# Covering a Helical Surface on a LuxR-Family Regulator

The surface covered by this binder is mostly helical, with a greasy patch at its center and charged residues around it. It belongs to a LuxR family transcriptional regulator from Corynebacterium, a member of a family known for binding DNA. The binder is a small helical protein of 94 residues. Both the structures and the binding outcomes here are computed, by scoring interfaces that a model generated; nothing has been measured.

Target sequence: MSVPEKALSVPALSKRELEVVLTWLTSVSKREVGKLLGVSEDTVRTHIARVRGKYMSVGRPASTKSDLMLRLMQDGFFDHRNA

Starting binder sequence: PQAISLEEMVQLLRLFVTYDPRFRRALEEEGFSISPAELRETAELMLADPETKAAFFAAGAGGDGDGDDDAAAERWRRVARRLRRLRRRWRARQ

This is the structural model for those sequences.
Amino acid sequence: MSVPEKALSVPALSKRELEVVLTWLTSVSKREVGKLLGVSEDTVRTHIARVRGKYMSVGRPASTKSDLMLRLMQDGFFDHRNA
Amino acid sequence: PQAISLEEMVQLLRLFVTYDPRFRRALEEEGFSISPAELRETAELMLADPETKAAFFAAGAGGDGDGDDDAAAERWRRVARRLRRLRRRWRARQ
């Protein structure tokens, strides 16, 4: 039994999901993300929606790009190197 | 509501200034510097006014905030105008 997470609800994001959303948050468009990652824009949209759905399922909605960026920062997924 | 510290808001503003040209342009058009020291002042203004903070977090709600959207650019301009008004009121009290 453990209480070390202190009720944190960090969703389980796959490596690919993280790659897509972090690339999107540092790009000007989903089309550009598709080019960078070698996938269609529809695939990019699907991955972003999946990540947002995972945050919703843990009670921490990420409805806008600003919300999602904050969630990723708080959960330690966003490595701030160039800002 | 979005609980966010000053340091988190500073980081968030730096990321948007770096990676979203529409946000960067909106701030610059309203006379805000994008330097690290002045971004901290901007973060302080944003946290001091719940309506401006809410507008920042709502700015990408419509259309998923994708970078090619003129509506997203206009939402950022509205945030920047609110920040300018806050700064003017704050300075008038000094």
């Amino acid at each position: 039994m453990s209480v070390p997470e202190k009720a944190l609800s960090v969703p389980a994001l796959s490596k690919r999901e993280l790659e897509v959303v972090l690339t999107w948050l540092t790009s000007v468009s989903k089309r550009e993300v598709g080019k960078l990652l070698g996938v269609s824009e529809d695939t990019v949209r699907t991955h972003i929606a999946r990540v947002r759905g995972k945050y919703m399922s843990v009670g921490r909605p990420a409805s806008t790009k600003s919300d999602l960026m904050l969630r990723l920062m708080q959960d330690g997924f966003f490595d701030h190197r160039n800002a | 509501p979005q609980a966010i510290s000053l340091e988190e808001m500073v980081q968030l503003l730096r990321l948007f200034v770096t990676y979203d040209p529409r946000f960067r342009r909106a701030l610059e058009e309203e006379g805000f510097s994008i330097s690290p020291a002045e971004l901290r002042e901007t973060a302080e203004l944003m946290l001091a006014d719940p309506e401006t903070k809410a507008a920042f977090f709502a700015a990408g709600a419509g259309g998923d905030g994708d970078g090619d959207d003129d509506a997203a650019a206009e939402r950022w301009r509205r945030v920047a105008r609110r920040l300018r008004r806050l700064r003017r009121r704050w300075r008038a009290r000094q």

On the target, Met69, Leu70, Met73 and Phe78 form the greasy patch. Lys30, Arg52 and Lys65 bring positive charge, Glu41 and Asp67 negative charge, and Thr64 and Ser66 polar groups.

The starting binder lays its first helix along the patch, with Leu12, Leu15 and Phe16 facing the methionines. Ile4 meets the target's Leu70, and Tyr19 meets its Thr26. Phe56 and Phe57, on the fourth helix, add aromatic packing and backbone hydrogen bonds to Ser66 and Thr64. An acidic loop follows, where Asp64 forms salt bridges with the target's Lys30 and Arg52. Each round below mutates the working design, the best one so far.

## Round 1: Glu8Ala and Asp64Tyr

Glu8, on the binder's first helix, only grazes the target's Leu70, Met73 and Gln74. Asp64, in the acidic loop, pairs with Lys30 and Arg52. One mutation trims a side chain; the other trades a charge for an aromatic ring.

The pair is predicted to diminish binding greatly, and the working design stays as it was. The model finds no dependable placement for the variant, so new contacts cannot be read. A likely factor is that tyrosine has no negative charge to offer the two basic residues.

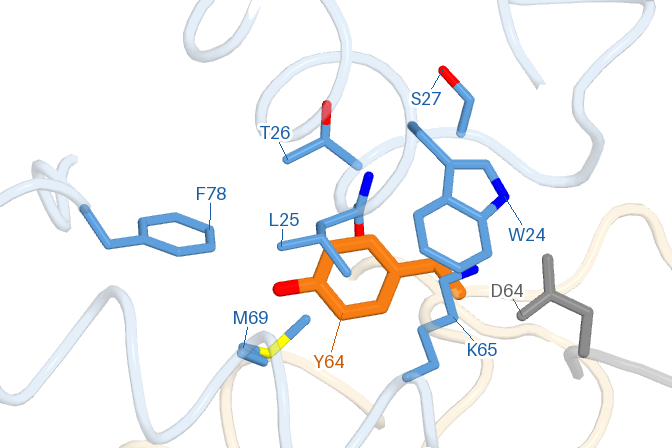
Asp64Tyr in close-up, with the old side chain in gray, the new one in orange and the target's Trp24, Leu25, Thr26, Ser27, Lys65, Met69 and Phe78 in blue, the variant laid onto the earlier design's pose. In every panel, a dashed line is a polar contact in that particular model; the description keeps to bonds found in a majority of the models.

## Round 2: Leu12Glu, Phe16Tyr and Asp68Leu

Leu12 packs against the target's Met69 and Met73, while Phe16 covers Ser66 and Met69. Asp68, in the loop, has no steady partner. The mutations put a charge at 12, a hydroxyl at 16 and a greasy side chain at 68.

Predicted affinity is far lower, and none of the three is kept. The binder's placement again becomes uncertain. Glutamate's charge probably sits poorly against methionines, though the round cannot separate its effect from the others.

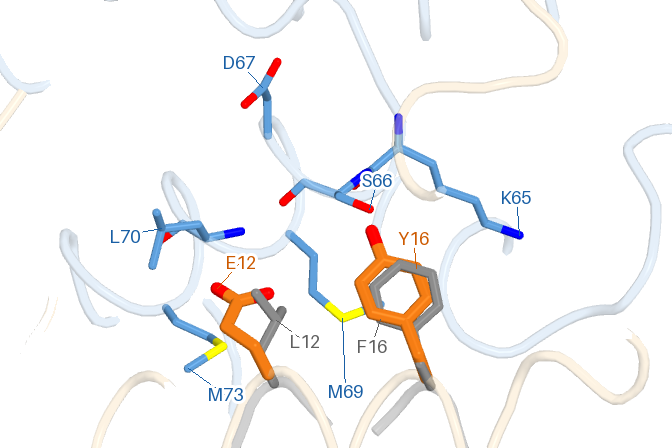
Leu12Glu and Phe16Tyr beside the target's Lys65, Ser66, Asp67, Met69, Leu70 and Met73, the variant laid onto the earlier design's pose.

## Round 3: Glu8Ser and Phe57Val

Glu8 is shortened again, this time to serine. Phe57 packs on the target's Ser66, Asp67 and Leu70, and its backbone hydrogen-bonds to Thr64. Valine stays nonpolar but is much smaller.

The predicted effect is strongly negative, so the working design is unchanged. No trustworthy pose emerges. Valine may simply offer too little surface to replace the phenylalanine ring, but Glu8Ser shares the round.

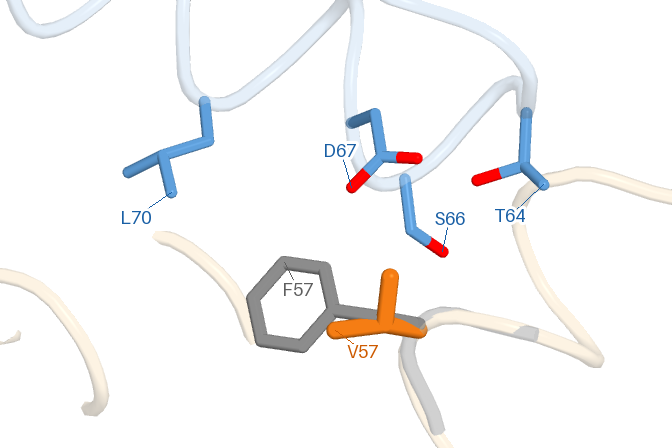
Phe57Val in close-up with the target's Thr64, Ser66, Asp67 and Leu70, the variant laid onto the earlier design's pose.

## Round 4: Phe16Ala and Asp66Met

Phe16 is cut back to alanine, removing the ring that packs on the target's Ser66 and Met69. Asp66, in the acidic loop, lies near the target's Glu41, a pairing of like charges. Methionine removes that charge.

Even so, the two mutations together are predicted to weaken binding severely, and neither is carried forward. The model cannot place this variant with confidence. Alanine's loss of nonpolar surface is a plausible contributor; the effect of Asp66Met cannot be isolated.

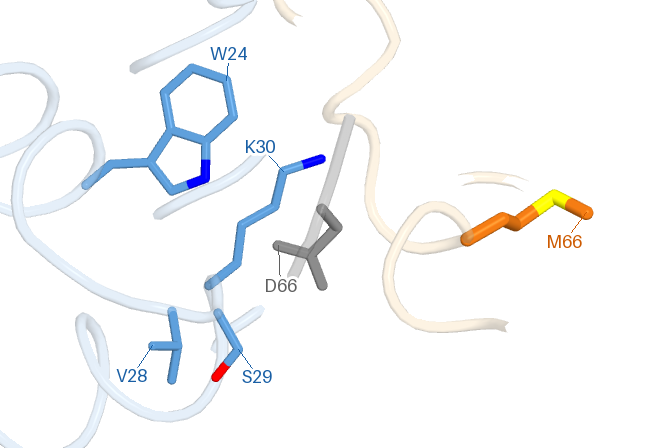
Asp66Met in close-up with the target's Trp24, Val28, Ser29 and Lys30, the variant laid onto the earlier design's pose.

## Round 5: Leu15Tyr and Thr18Ser

Leu15 reaches the target's Met69, Met73, Phe78 and His80. Thr18, farther along the same helix, makes no steady contact. Tyrosine is larger than leucine and carries a hydroxyl; serine is a slight trim.

Predicted affinity is lower, a plain loss rather than a large one, and the working design stands. Tyr15 packs on Leu25, Met69 and Phe78 and hydrogen-bonds to the backbone of Leu25, but gives up Met73 and His80. Elsewhere, Gln11 gains His80 and Asp20 gains a salt bridge with Lys65, while Phe16 loses Met69. Perhaps a polar hydroxyl suits this greasy patch less well than leucine does.

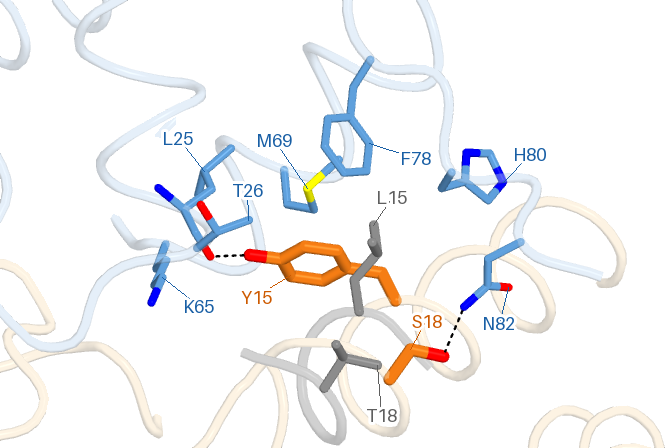
Leu15Tyr and Thr18Ser with the target's Leu25, Thr26, Lys65, Met69, Phe78, His80 and Asn82.

## Round 6: Tyr19Asn and Phe57Asn

Tyr19, near the end of the first helix, packs on the target's Thr26. Phe57 again stands on Ser66, Asp67 and Leu70. Both aromatic residues become asparagine, which is small and polar.

The modelled outcome is much worse, and both mutations are dropped. The prediction yields no reliable interface. Losing aromatic surface at both places is a likely reason, with no way to divide the blame.

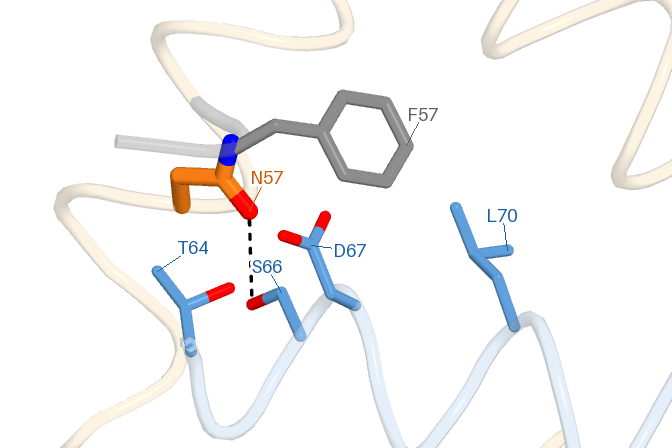
Phe57Asn in close-up with the target's Thr64, Ser66, Asp67 and Leu70.

## Round 7: Phe16Tyr, Tyr19Asn and Asp68Leu

Three mutations seen before now appear together. At the start of the round, Phe16 packs on the target's Ser66 and Met69, Tyr19 on Thr26, and Asp68 on nothing steady.

Binding is predicted to diminish, though less drastically than in the previous round, and the working design does not change. This time a pose can be read. Tyr16 keeps Met69 and hydrogen-bonds to Ser66, and Asn19 still meets Thr26. Leu15 loses Met73, Pro21 loses Val28, and Arg22 moves away from the like charge of Lys65. Asparagine's smaller nonpolar surface at 19 may contribute. A gained hydrogen bond, clearly, does not guarantee a better prediction.

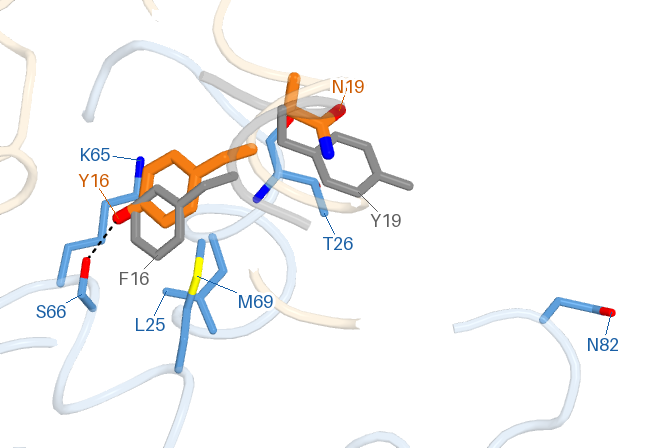
Phe16Tyr and Tyr19Asn with the target's Leu25, Thr26, Lys65, Ser66, Met69 and Asn82.

## Round 8: Leu12Val, Arg14Trp and Asp64Met

Leu12 packs on the target's Met69 and Met73, Arg14 just brushes Ala83, and Asp64 holds its salt bridges with Lys30 and Arg52. The replacements are a shorter nonpolar residue, a large aromatic one and an uncharged one.

The predicted effect is heavily negative, and all three are set aside. The binder no longer has a well-defined position in the model. Methionine cannot replace aspartate's charge beside Lys30 and Arg52, which may matter here, but three changes are entangled.

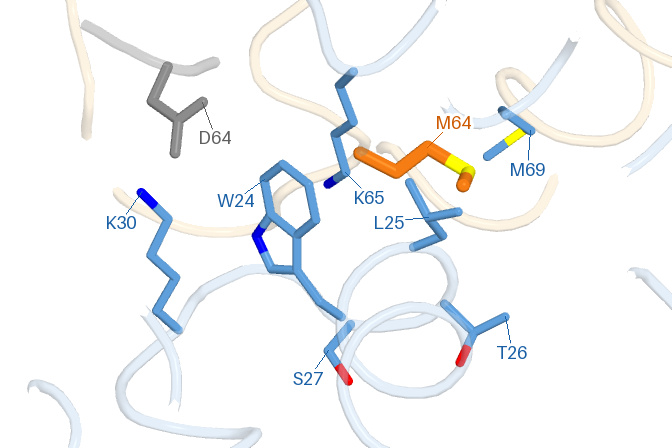
Asp64Met in close-up with the target's Trp24, Leu25, Thr26, Ser27, Lys30, Lys65 and Met69, the variant laid onto the earlier design's pose.

## Round 9: Gln11Asn, Leu12Arg and Trp76Glu

Gln11 packs on the target's Met73, next to Leu12 on Met69 and Met73. Trp76, on the fifth helix, touches Ser66 only lightly. Asparagine shortens 11, while 12 and 76 become charged.

Predicted affinity falls sharply, so the working design is retained. The pose shifts. Arg12 finds a salt bridge with Asp67 and a hydrogen bond to Ser66, while Asn11 has only faint contact with Leu70 and Met73, and Glu76 has none. Asp20, Arg22 and Asp69 gain polar contacts, but Ile4 loses Leu70, Leu15 loses Phe78 and Phe57 loses its backbone bond to Thr64. The new polar contacts may not repay the lost greasy packing.

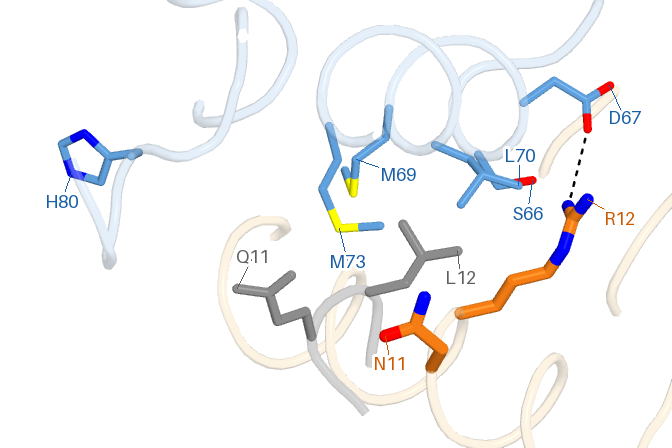
Leu12Arg and Gln11Asn with the target's Ser66, Asp67, Met69, Leu70, Met73 and His80.

## Round 10: Ile4Trp and Arg14Ile

Ile4, in the loop before the first helix, packs on the target's Leu70. Arg14 barely reaches Ala83. Tryptophan greatly enlarges position 4, and isoleucine removes the charge at 14.

The combination is predicted to hurt binding badly, and the working design continues unaltered. No clear placement survives. Tryptophan may be too bulky for the space isoleucine fills, although Arg14Ile could also play a part.

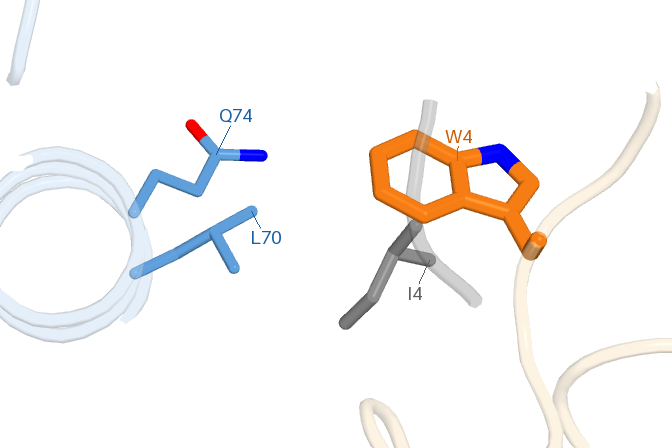
Ile4Trp in close-up with the target's Leu70 and Gln74, the variant laid onto the earlier design's pose.

## Round 11: Gln11Thr and Ala59Val

Gln11 packs on the target's Met73. Ala59, in the loop after the fourth helix, has no steady contact. Threonine is shorter than glutamine, and valine is a little larger than alanine.

The predicted effect is positive, and both mutations enter the working design. Thr11 packs on Met73 and His80, while Val59 only skims Thr64. Glu8 now packs on Leu70 and Met73, and Arg14 hydrogen-bonds to the backbone of Ala83. Leu15 loses Met73, Pro21 loses Val28, and the like-charge approach of Arg22 to Lys65 disappears. Threonine's methyl group may help it stay against Met73, but the pair shares the credit.

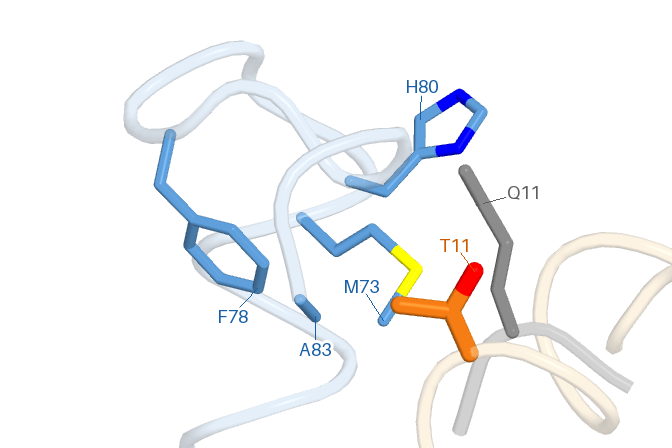
Gln11Thr in close-up with the target's Met73, Phe78, His80 and Ala83.

## Round 12: Arg14Glu, Val59Met and Asp66Ser

In the updated design, Arg14 packs on the target's Ala83 and hydrogen-bonds to the backbones of His80 and Ala83. Val59 lightly touches Thr64. Asp66 packs on Ser29 and Lys30 and hydrogen-bonds to the backbone of Lys30, though Glu41 is still a nearby like charge.

These changes are predicted to cost a great deal of binding, and the working design keeps its earlier residues. Glu14 barely meets His80, Met59 has slight contact with Thr64 and Ser66, and Ser66 of the binder has no steady partner. Leu15 also loses Ala83, and Gly67 loses a backbone hydrogen bond with Val28. Serine's missing negative charge near Lys30 is one possible cause among several.

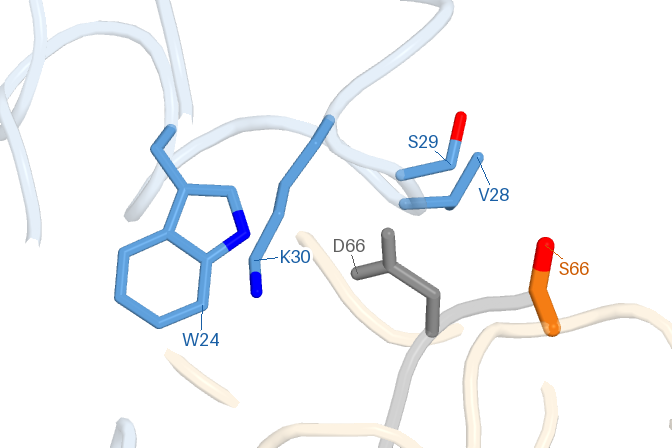
Asp66Ser in close-up with the target's Trp24, Val28, Ser29 and Lys30.

## Round 13: Pro1Ser, Tyr19Leu and Ala71Asp

Pro1 and Ala71 sit away from steady target contacts. Tyr19 packs on the target's Thr26. Leucine keeps position 19 nonpolar but removes the aromatic ring.

Predicted affinity is higher, and all three mutations are carried forward. The pose shifts: Leu19 packs on Thr26 and Phe78, Leu15 regains Met73, Asp20 forms a salt bridge with Lys65, and Pro21 packs on Thr26. In exchange, Glu8 loses Leu70, Thr11 loses His80 and Arg14 loses its bond to the backbone of Ala83. Leucine's nonpolar match with Phe78 may help, but the round does not isolate it.

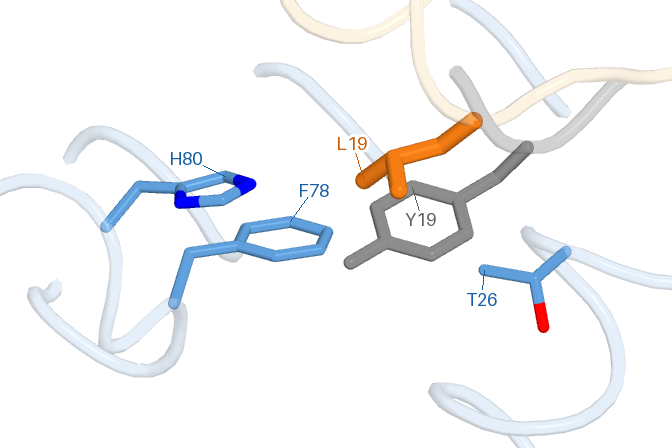
Tyr19Leu in close-up with the target's Thr26, Phe78 and His80, the old binder laid onto the new pose.

## Round 14: Thr11Gln and Leu19His

Thr11 packs on the target's Met73, and Leu19 on Thr26 and Phe78. The first mutation restores the starting residue at 11; the second brings a polar aromatic ring to 19.

The pair is predicted to boost binding, and it joins the working design. Gln11 still packs on Met73. His19 exchanges Phe78 for Leu25 while keeping Thr26, and Leu15 loses Met69. These contacts do not clearly explain the gain.

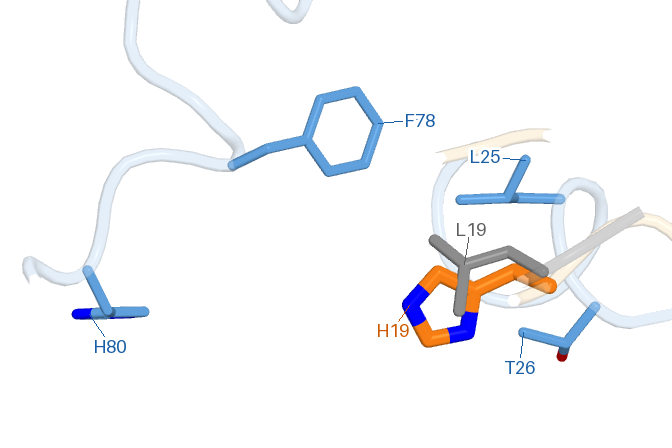
Leu19His in close-up with the target's Leu25, Thr26, Phe78 and His80.

## Round 15: Leu12Ile and Asp20Ser

Leu12 now packs on the target's Met69, Leu70 and Met73, and Asp20 forms a salt bridge with Lys65. Isoleucine only rearranges the greasy side chain, whereas serine removes a charge.

The computed result is far poorer, and the working design holds. Ile12 keeps both methionines but not Leu70, and Ser20 barely meets Thr26. The pose shifts, with Leu15 and Phe16 turning to Thr26, and His19 gaining a backbone bond there while losing Leu25. Gln2 loses its hydrogen bond to Asp67, and Phe16 loses Ser66. The broken charge pair with Lys65 is a reasonable suspect.

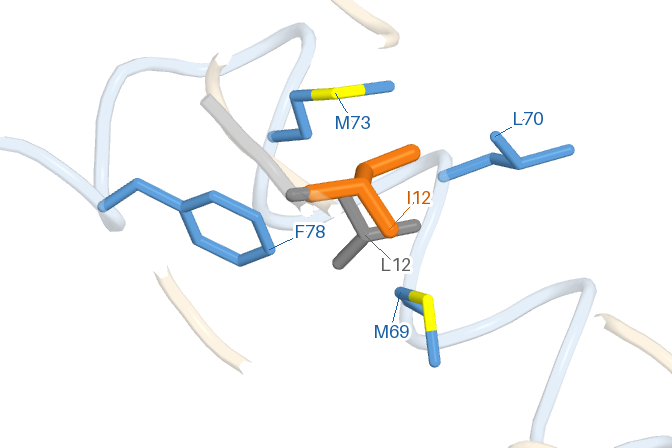
Leu12Ile in close-up with the target's Met69, Leu70, Met73 and Phe78, the old binder laid onto the new pose.

## Round 16: Leu12Phe and Asp66Gly

Leu12 is tested again, this time as a larger aromatic residue. Asp66 now packs on the target's Trp24 and forms a salt bridge with Arg52; glycine leaves it no side chain.

Binding is predicted to suffer greatly, and neither mutation is adopted. The variant has no dependable modelled pose. Glycine cannot supply the charge that pairs with Arg52, which may contribute alongside the change at 12.

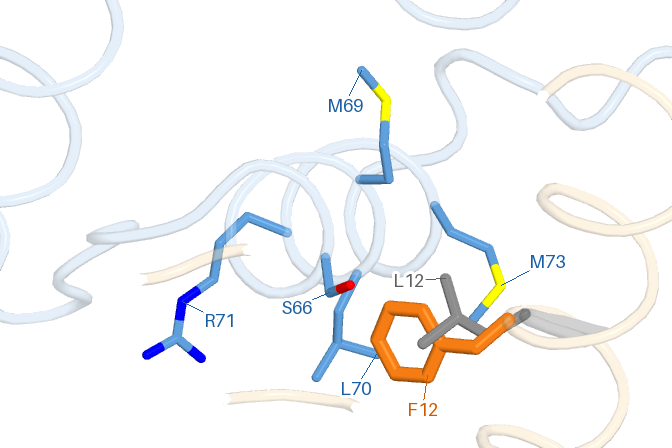
Leu12Phe in close-up with the target's Ser66, Met69, Leu70, Arg71 and Met73, the variant laid onto the earlier design's pose.

## Round 17: Pro21Arg, Ala61Val and Asp68Thr

Pro21, at the start of the second helix, packs on the target's Thr26, Ser27 and Val28. Ala61 barely touches Thr64. Asp68 now packs on Ser29 and bonds with Lys30 through a salt bridge and a hydrogen bond to its backbone, despite the nearby Glu41.

The predicted effect is sharply negative, and the working design remains in place. The binder adopts a different pose: Arg21 has no steady contact, Val61 packs on Lys65, Ser66 and Met69, and Thr68 only grazes Val28. Threonine cannot form the salt bridge with Lys30, a possible part of the loss.

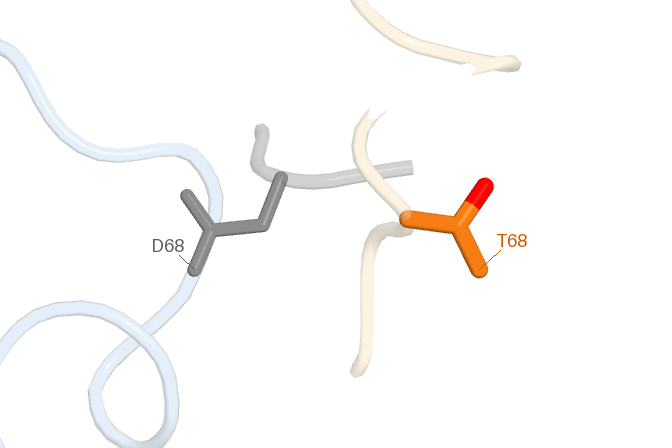
Asp68Thr in close-up, the old binder laid onto the new pose, with no target residue close enough to be drawn.

## The Final Design

The best design is the one that emerges from Round 14. It differs from the start by Pro1Ser, Tyr19His, Ala59Val and Ala71Asp, since position 11 has returned to glutamine. Its predicted affinity is far higher than the starting design's, and its modelled interface is confident.

Final binder sequence: SQAISLEEMVQLLRLFVTHDPRFRRALEEEGFSISPAELRETAELMLADPETKAAFFAVGAGGDGDGDDDDAAERWRRVARRLRRLRRRWRARQ

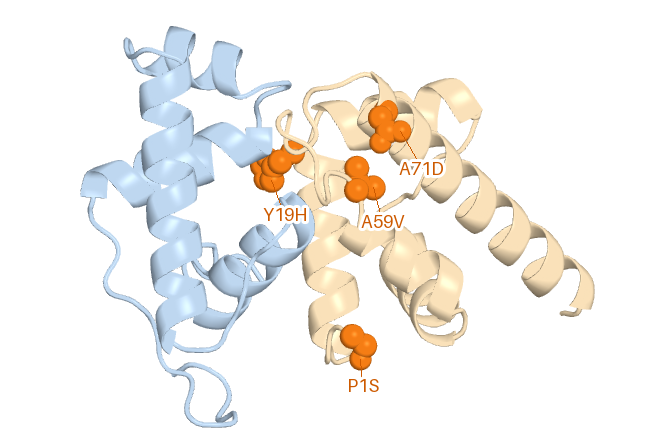
The whole final complex, with the target in pale blue, the binder in pale orange and the side chains that differ from the start as orange spheres.

## What This Target Wants from a Binder

For the greasy patch, the predictions favor a nonpolar first helix. Leucine at 12 meets Met69, Leu70 and Met73, and every replacement tried there accompanies a large loss, even isoleucine. Leucine at 15 and phenylalanine at 16 are also favored, though their substitutes were never tested alone. Position 11 is more flexible: glutamine and threonine both hold Met73, while asparagine appears in a losing combination.

Position 19 accepts more than one chemistry. Leucine and then histidine arrive in improving pairs, while asparagine appears only in losing ones. Beside it, the predictions favor aspartate at 20 facing Lys65 and proline at 21 over Thr26, Ser27 and Val28, with shared evidence in both cases.

On the fourth helix, Phe57 looks worth keeping for its broad packing; valine and asparagine both accompany large losses. Isoleucine at 4 likewise seems preferable to tryptophan.

In the loop, negative charge suits Lys30 and Arg52. The final model uses Asp66 for Arg52 and Asp68 for Lys30, while the starting model uses Asp64 for both. Uncharged replacements at all three positions accompany losses, although nearby Glu41 means that more acid need not be better.

The predictions therefore advise against charge on the methionine patch, small residues in place of large aromatics, and neutralizing the acidic loop. The changes at 1, 59 and 71 accompany gains but make little or no direct contact, so their own value remains open.